Shaping a nanobody against a DUF402 protein

The target is a DUF402 domain-containing protein from Bacillales: MRNPLVVKVFKYGGKLHYEWTSAIIEHNDKYVTAYSIPGRKLIHHTKGKEFQYENYSFEFFPKNEWYTVCIDIEKSGEVQYYCNICMPPTFEDDRVNFVDLDIDIVNRSGTWEVIDEDEFEHNLKHFNYPQAIIEQAIQAKERLLKKIKNKEFPFDGFLEQSYQLLLDEKFLKL

The starting binder is a 114-residue nanobody: QVQLVESGGGLVQAGGSLRLSCAASGSISGFDYMGWYRQAPGKQRELVAAIDRRGRLSYADSVKGRFTLSRDNAKNTVYLQMNSLKPEDTAVYYCNVAGDDDYWGQGTQVTVSS

The two are predicted to dock like this:
């Protein structure tokens, strides 16, 4: 009986692209945190496909900010970060929606890198992003890189403590 | 444009193993997932295994625990290690790279004899 969180990710212009259901850990004035468990399904609406994943994920949705963080955790204990640049997520008690803006900042092997900037350059023209959105996406990328470099919240240890606590409690309780 | 080169199919006895390979030539930046589908005679094409851009793996229930998908990012190549093969695994296996457009390989036959 977990508190479900329905996550919906849109392309700019309103096309629903991804959908999955997580379990809420915390919902406060500053953020929502949630997790995904093995066996959960992702609906890839654009291709009409459904995928089932067997890893754990910790999910962080800051309010009034232009990014999200997903931390994928393998059975081996290996951890990968995947940060999406997006329009600020919109929230309800059991839902979060956000518009993906293509740029991602990832850490797969202990090194941070920016990926998919070529996708951003293509999509800003294809979907006709307003200039204000283009500027916000670029600024959000730069702000997020600064947070990572300077170890500002949530990269100050909050994320690591949160997913480690989840793993300890989940494995021990199961 | 993306071209997919498949290899590794063939005839094998039940209980045996095969390793399929799919190399993508051309740019695949921005893909959503890459993997394998199969189609047996008279049946619809079905997903076998996929890896998304985050590296997360998804398997059909019928192959879980027997097949392993892996990716070599440097070569834009995915591999499907197929162990404990059954006659029911007999099909044409198609590589797929999906993003704005879908790209499909020509297919490689896998035949599992009893």
């Amino acid at each position: 009986m977990r508190n479900p969180l329905v996550v919906k990710v849109f392309k700019y212009g309103g096309k629903l692209h991804y959908e999955w259901t997580s379990a809420i850990i915390e919902h406060n004035d500053k953020y929502v945190t949630a997790y995904s468990i093995p066996g959960r399904k992702l609906i890839h609406h654009t291709k009409g496909k459904e995928f089932q994943y067997e890893n754990y994920s910790f999910e962080f949705f800051p309010k009034n900010e232009w990014y999200t963080v997903c931390i994928d955790i393998e059975k081996s204990g290996e951890v990968q970060y995947y940060c999406n640049i997006c329009m600020p997520p919109t929230f309800e008690d059991d839902r979060v929606n956000f518009v993906d803006l293509d740029i991602d900042i990832v850490n797969r092997s202990g090194t941070w890198e920016v990926i998919d900037e070529d996708e951003f350059e293509h999509n800003l023209k294809h979907f006709n992003y307003p200039q204000a959105i283009i500027e916000q996406a670029i600024q959000a990328k730069e702000r997020l890189l600064k947070k990572i470099k300077n170890k500002e919240f949530p990269f100050d240890g909050f994320l690591e403590q949160s997913y480690q606590l989840l793993l300890d409690e989940k494995f021990l309780k199961l | 444009q993306v071209q997919l080169v498949e290899s590794g199919g063939g005839l094998v006895q039940a209980g045996g193993s095969l390793r399929l390979s799919c190399a993508a030539s051309g740019s695949i930046s921005g893909f959503d997932y890459m993997g394998w589908y199969r189609q047996a005679p008279g049946k619809q094409r079905e997903l076998v295994a996929a890896i998304d851009r985050r590296g997360r793996l998804s398997y059909a229930d019928s192959v879980k625990g027997r097949f392993t998908l892996s990716r070599d990012n440097a070569k834009n190549t995915v591999y499907l290690q197929m162990n404990s093969l059954k006659p029911e695994d007999t099909a044409v296996y198609y590589c797929n790279v999906a993003g704005d457009d879908d790209y499909w390989g020509q297919g490689t036959q896998v035949t599992v004899s009893s």

The site spans target strands carrying H44, K49, F51, Y53, D72 and Y82, nearby loops, and a helix carrying D118, E119 and H122. The nanobody meets it with its three binding loops, CDR1, CDR2 and CDR3, and a few framework residues. Numbering runs sequentially along each chain and follows no antibody scheme.

All structures and binding changes here are computed, and none is measured in the lab. Replacements are always in the binder. Each mutant is built from and compared with the reference, the best design so far, which is initially the starting nanobody.

Would you expect S29->H and R56->V to help this binder engage the target? No, they should hinder engagement. In CDR1, S29 hydrogen-bonds to target D118, whereas histidine finds no stable partner. In CDR2, valine removes a positive charge near target R40 and still rests on Y53 and D72, but no longer reaches N55. Binder R54 now lies near that R40, so the repulsion may simply have moved.

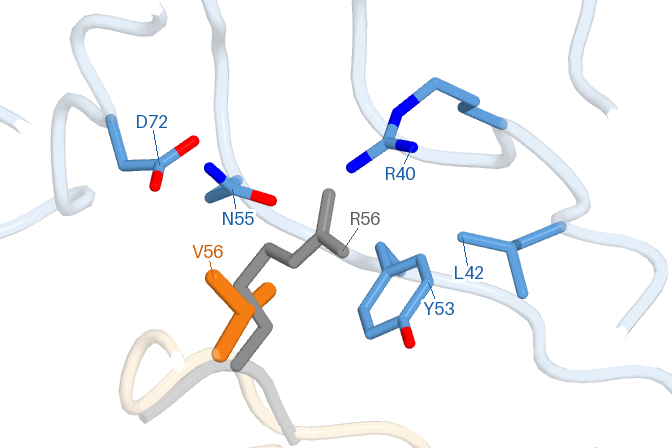
R56->V near target R40, Y53, N55 and D72, with the old side chain gray, the new one orange and target residues blue. Here and below, any dashes link polar atoms that lie close in one sampled model; the description keeps to bonds found in a majority of the models.

Predict the direction in which S29->Q, R54->V, R56->L and S58->Q shift affinity. Downward; affinity likely drops steeply. The model cannot place this mutant reliably, so only the old contacts offer clues. In CDR2, R54 forms a salt bridge with target D72, which valine cannot do, and S58 fits against target F51 and Y53, where glutamine may be too long. No single replacement can be blamed.

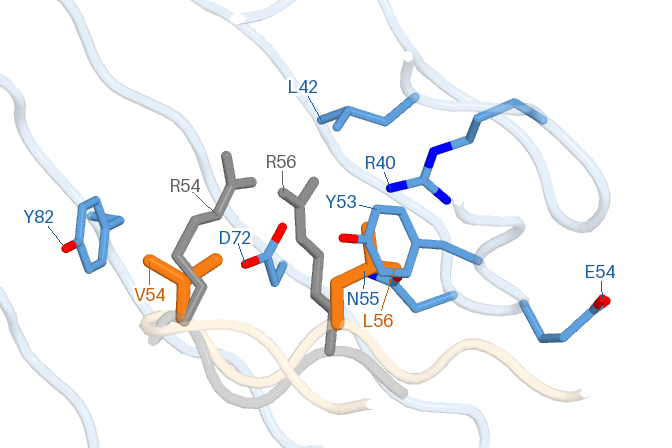
R56->L and R54->V, laid onto the earlier design's pose, near target R40, Y53, D72 and Y82.

Would R56->L and G99->A tighten or loosen the grip on the target? Tighten it, the model predicts. Leucine lies against target Y53 and D72 without bringing a charge toward R40, although binder R54 again comes near that arginine. In CDR3, alanine keeps glycine's backbone hydrogen bond to target K47. CDR1 trades its bond to target D118 for contacts with H122 and E119. Valine at 56 had the same partners as leucine, so the contacts alone do not explain the gain. This mutant becomes the reference.

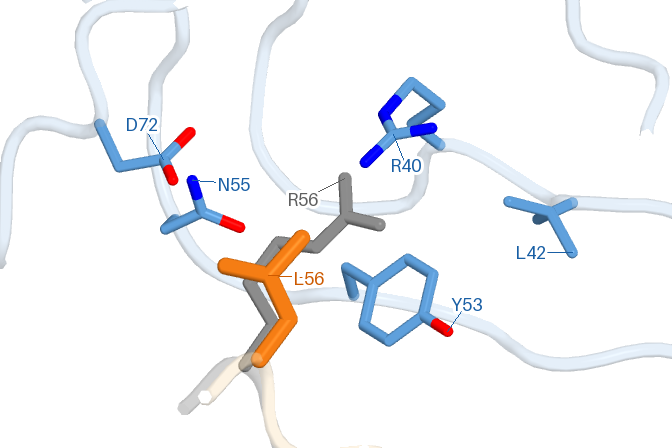
R56->L beside target R40, Y53, N55 and D72.

Tighter or looser binding after Y33->F and D100->E? Looser, by prediction. In CDR1, phenylalanine keeps tyrosine's contacts with target H44, K47 and F51 and adds K49. In CDR3, D100 touches and hydrogen-bonds to target H122, while the longer glutamate instead bonds to K47 through its backbone. CDR1 also loses its new contacts with target H122 and E119, so a poorer hold on the helix is a plausible cause.

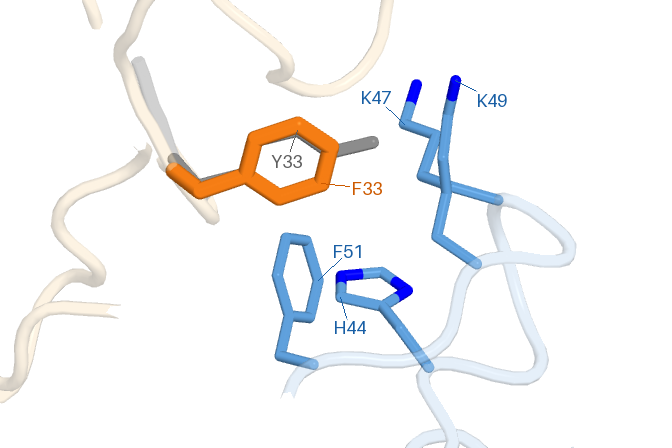
Y33->F beside target H44, K47, K49 and F51.

Is the effect of Y33->F, A98->I, A99->M and D102->E on affinity positive, negative, or null? Positive, as modelled. In CDR3, A98 only grazes target K47, but isoleucine reaches H44, K47, K49 and F51. Binder F33 now leaves target K47 and lies against L42, H44, F51 and Y53. Together they plausibly bury more nonpolar surface, though neither is tested alone. M99 loses the backbone bond to target K47, E102 moves its salt bridge from K47 to K49, and binder S29 regains target D118. This mutant becomes the reference, carrying L56 with it.

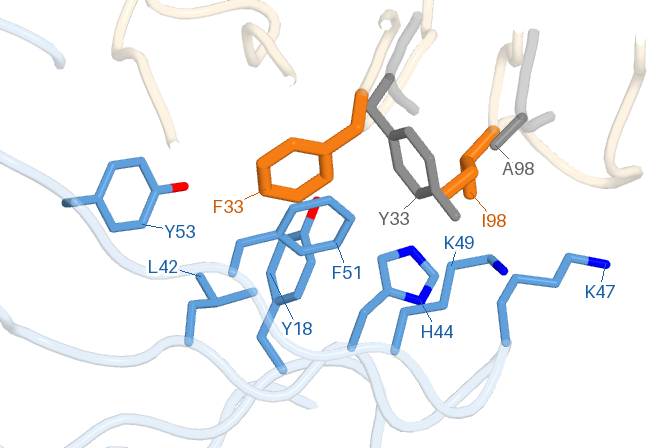
Y33->F and A98->I among target L42, H44, K47, K49, F51 and Y53.

Would you expect R53->S and R54->Q to help engagement? No, they should hinder it severely, and no dependable pose emerges. These CDR2 arginines face acidic target residues: R53 pairs with D116 and E119, R54 pairs with D72, and both rest on Y82. Two neutral replacements remove all of these salt bridges, which may leave the loop with too little attraction to this patch.

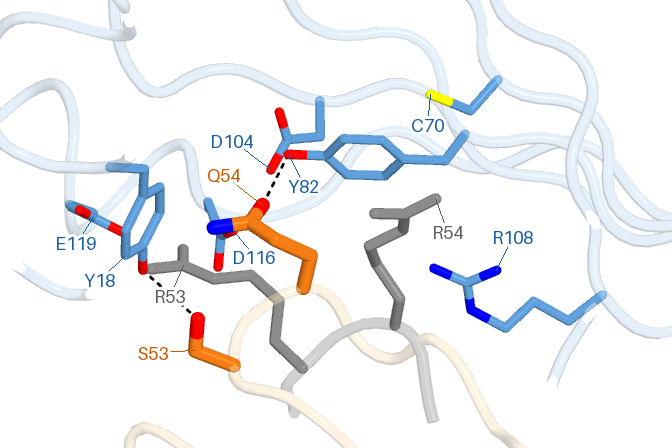
R53->S and R54->Q near target Y82, R108, D116 and E119.

Which way do A50->S, L57->Y, S58->H and D101->Y shift affinity? Downward; it likely falls a long way, and the binder's placement becomes uncertain. L57 and D101 hardly reach the target, but A50 and S58 in CDR2 both sit against target F51. A polar group at 50 or a bulky ring at 58 could disturb that fit, though the four effects cannot be separated.

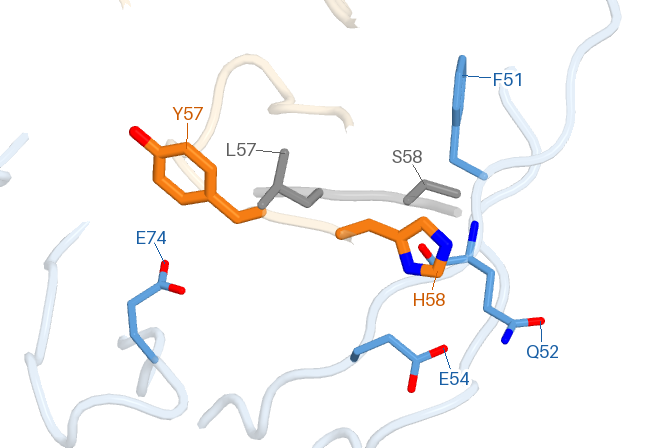
S58->H and L57->Y near target F51, Q52 and E54.

Would R54->S, L56->R, S58->P and I98->L tighten or loosen the grip? Loosen it greatly, in the prediction. The salt bridge to target D72 passes from binder position 54 to 56, and L98 keeps isoleucine's partners. Proline still touches target F51, but it has no hydroxyl and loses serine's hydrogen bond to the backbone of Q52. It also constrains the binder's backbone, making it a reasonable suspect. Elsewhere, binder D61 approaches target E54, setting acid against acid.

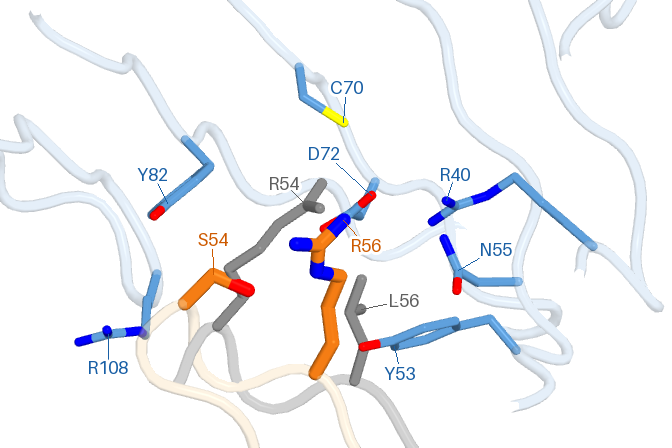
L56->R and R54->S near target R40, Y53, D72 and Y82.

Tighter or looser binding after S29->K, D32->Q, F33->I and L57->H? Much looser, the model suggests. K29 gives up the bond to target D118. In CDR1, D32 hydrogen-bonds to target H17, Y18 and H44, whereas glutamine keeps only H44. I33 misses target L42 and Y53, and binder I98 slips off target H44 and F51. H57 stays peripheral, like leucine. The polar network and the nonpolar cluster both thin out, which probably accounts for the loss.

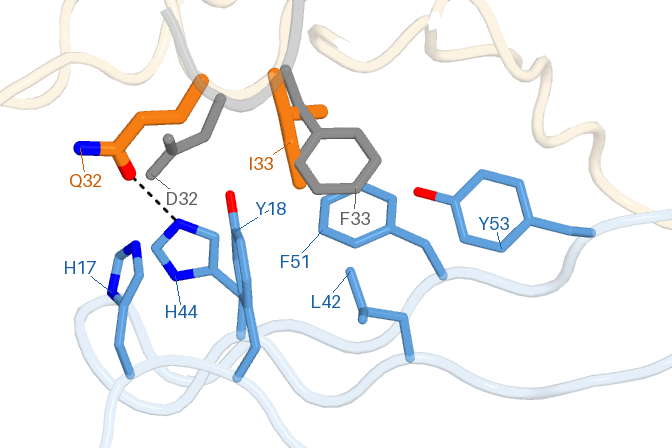
F33->I and D32->Q near target H17, Y18, L42, H44, F51 and Y53.

Is the effect of S58->E and D100->S positive, negative, or null? Strongly negative for predicted affinity, with no trustworthy pose. Glutamate would put a long, charged side chain where a small serine touches target F51 and bonds to the Q52 backbone. At 100, serine may be unable to reproduce aspartate's hydrogen bond to target H122. Either could be responsible.

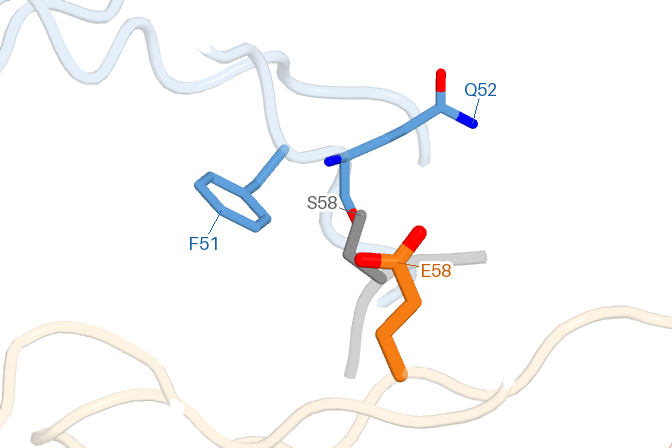
S58->E beside target F51 and Q52.

Would you expect S29->R, I98->N, D100->F and E102->W to help engagement? No, they should hinder it badly, and the model settles on no clear complex. Asparagine puts a polar group where I98 covers target F51 and its neighbours. The two aromatic replacements remove the acids that bond to target H122 and K49, and arginine displaces the serine facing D118. CDR3 probably loses several holds at once.

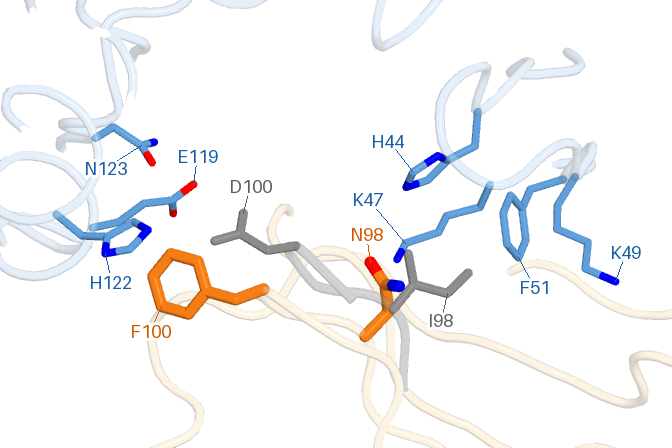
D100->F and I98->N near target H44, K47, K49, F51 and H122.

Predict the direction in which D32->E, R53->S, R54->Q and L56->R shift affinity. Neither direction; affinity is likely about unchanged. E32 keeps aspartate's hydrogen bonds to target H17, Y18 and H44. S53 and Q54 give up their salt bridges, but R56 forms one with target D72, and binder L57 gains a backbone bond to target E54. The same replacements at 53 and 54 fared very poorly as a pair, so the added ones appear to compensate, perhaps by restoring a positive charge to CDR2. The reference stays.

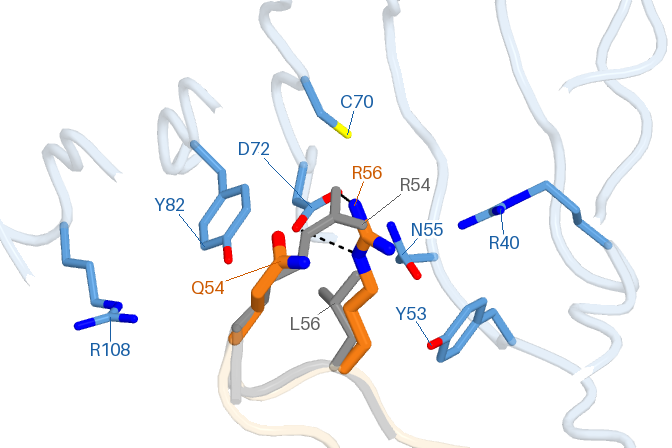
L56->R and R54->Q near target R40, Y53, N55, D72 and Y82.

Would S29->P, G30->K, D32->K and A50->G tighten or loosen the grip? They are expected to loosen it sharply, and the pose is unresolved. K32 reverses the charge of the residue that bonds to target H17, Y18 and H44. Proline cannot make serine's bond to target D118, and glycine removes the methyl group touching F51. K30 could in principle suit nearby target D116 and E119, but any benefit is hidden.

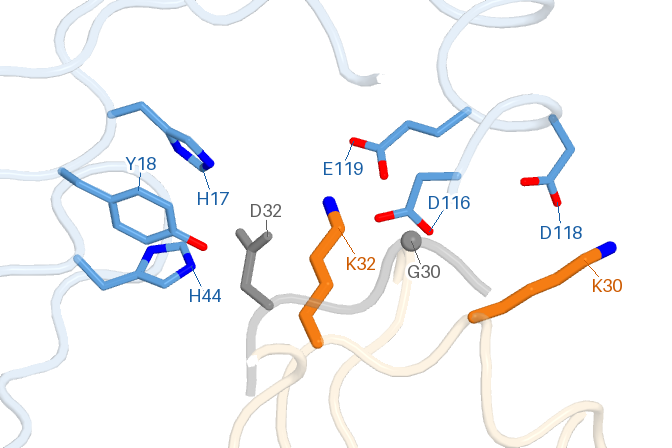
D32->K and G30->K near target H17, Y18, H44, D116 and E119.

Tighter or looser binding after S29->G and D101->E? Neither, really, as computed. Glycine gives up the hydrogen bond to target D118, and E101 only brushes target K47, as aspartate does. The bond from S29 therefore looks dispensable, and its loss alone is a weak explanation for other mutants' declines. The reference stays.

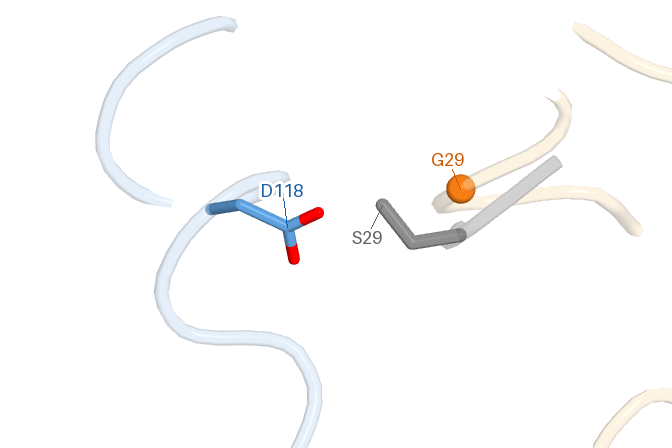
S29->G beside target D118.

Is the effect of I98->E and M99->F positive, negative, or null? Negative, and predicted to be large. Glutamate gains a hydrogen bond to target H44 and a salt bridge with K49, but leaves F51, while binder F33 loses target L42 and Y53. F99, like methionine, has little contact. The likely lesson is that new polar bonds do not repay the cost of putting a charge into this nonpolar cluster, although the replacement at 99 may contribute.

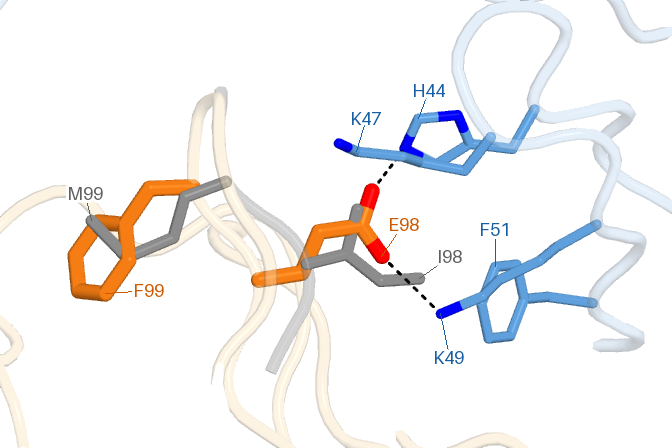
I98->E and M99->F near target H44, K47, K49 and F51.

Would you expect F33->L, R53->Y, L57->V and S58->T to help engagement? No, they should hinder it. Like isoleucine, leucine at 33 keeps target H44 and F51 but misses L42 and Y53. The binder's new tyrosine at 53 trades salt bridges with target D116 and E119 for packing on Y18 and L42. V57 remains peripheral, and threonine preserves the bond to target Q52 while adding one to E54. These gains seem not to offset the losses, which include framework contacts with target K49 and F51.

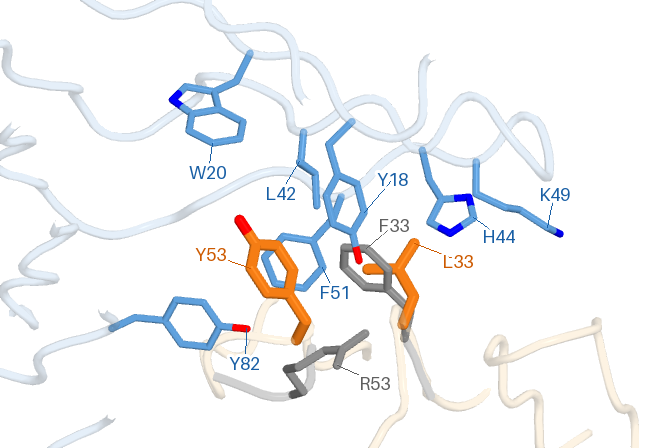
R53->Y and F33->L near target Y18, L42, H44, F51 and Y82.

Which way do D32->E and R54->Q shift affinity? Neither way; it likely stays about level. Glutamate again holds target H17, Y18 and H44. Glutamine loses the salt bridge with target D72 but escapes repulsion from R40, and it keeps the packing on Y82 and the backbone bond to Q80. With binder R53 still present, the charge at 54 appears optional. The reference stays.

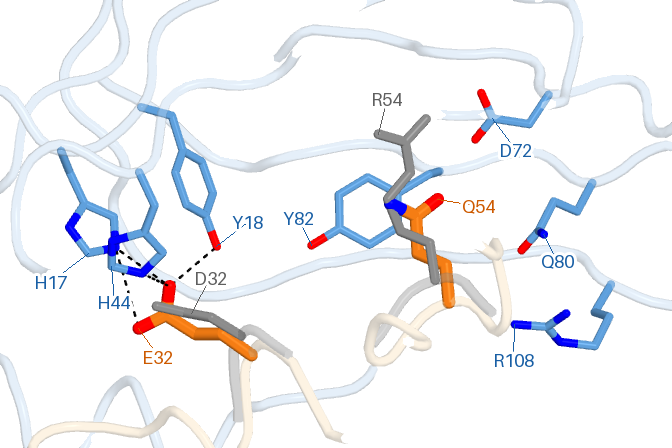
R54->Q and D32->E near target H17, Y18, H44, D72, Q80 and Y82.

Would L57->G and D101->S tighten or loosen the grip? Loosen it markedly, according to the model. Both positions lie at the fringe before and after, 57 near target Q52, Y53 and E54, and 101 near K47. Binder D100 loses its hydrogen bond to target H122, but the contacts explain little of so large a drop. Altered loop shape or flexibility is one possibility.

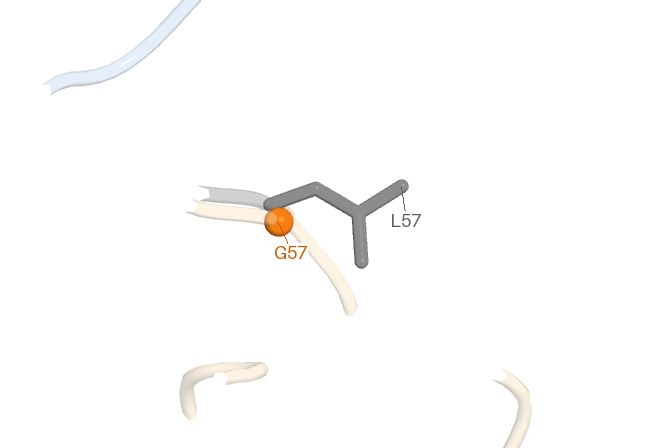
L57->G, with no target residue close enough to be drawn.

The best design overall carries Y33->F, R56->L, A98->I, G99->M and D102->E relative to the start. It is predicted to bind better than the starting nanobody, and its modelled interface is confident.

Its sequence is: QVQLVESGGGLVQAGGSLRLSCAASGSISGFDFMGWYRQAPGKQRELVAAIDRRGLLSYADSVKGRFTLSRDNAKNTVYLQMNSLKPEDTAVYYCNVIMDDEYWGQGTQVTVSS

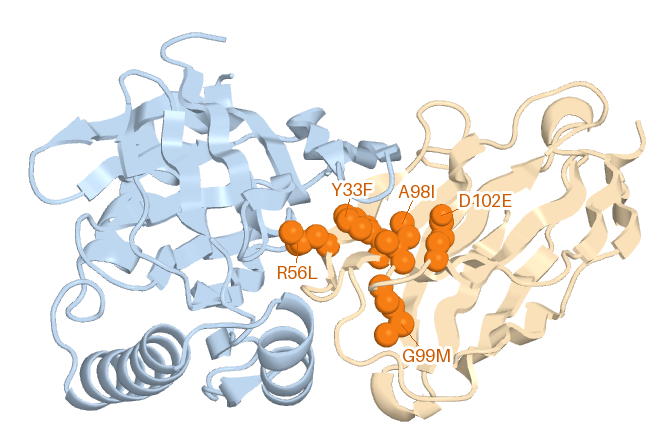
The whole final complex, with the target pale blue, the binder pale orange and side chains that differ from the start shown as orange spheres.

The predictions favor a binder that covers the target's surface around H44, F51 and Y53 with an aromatic ring at 33 and a branched nonpolar side chain at 98, supported by L47, A50 and L56. They favor a small hydroxyl-bearing residue at 58 to bond with the backbone of target Q52. Around this centre they favor acids: aspartate or glutamate at 32 for target H17, Y18 and H44, aspartate at 100 for H122, and glutamate at 102 for K49. CDR2 appears to need some positive charge facing target D72, D116 and E119, supplied here by R53 and R54, though its position can vary.

The predictions disfavor polar or charged residues at 98, aliphatic ones at 33, losing the acid at 32, large residues or proline at 58, and removing all the arginines at 53, 54 and 56. Even fringe positions such as 57 and 101 deserve care. Because every mutant combines replacements, these preferences for individual positions remain inferences.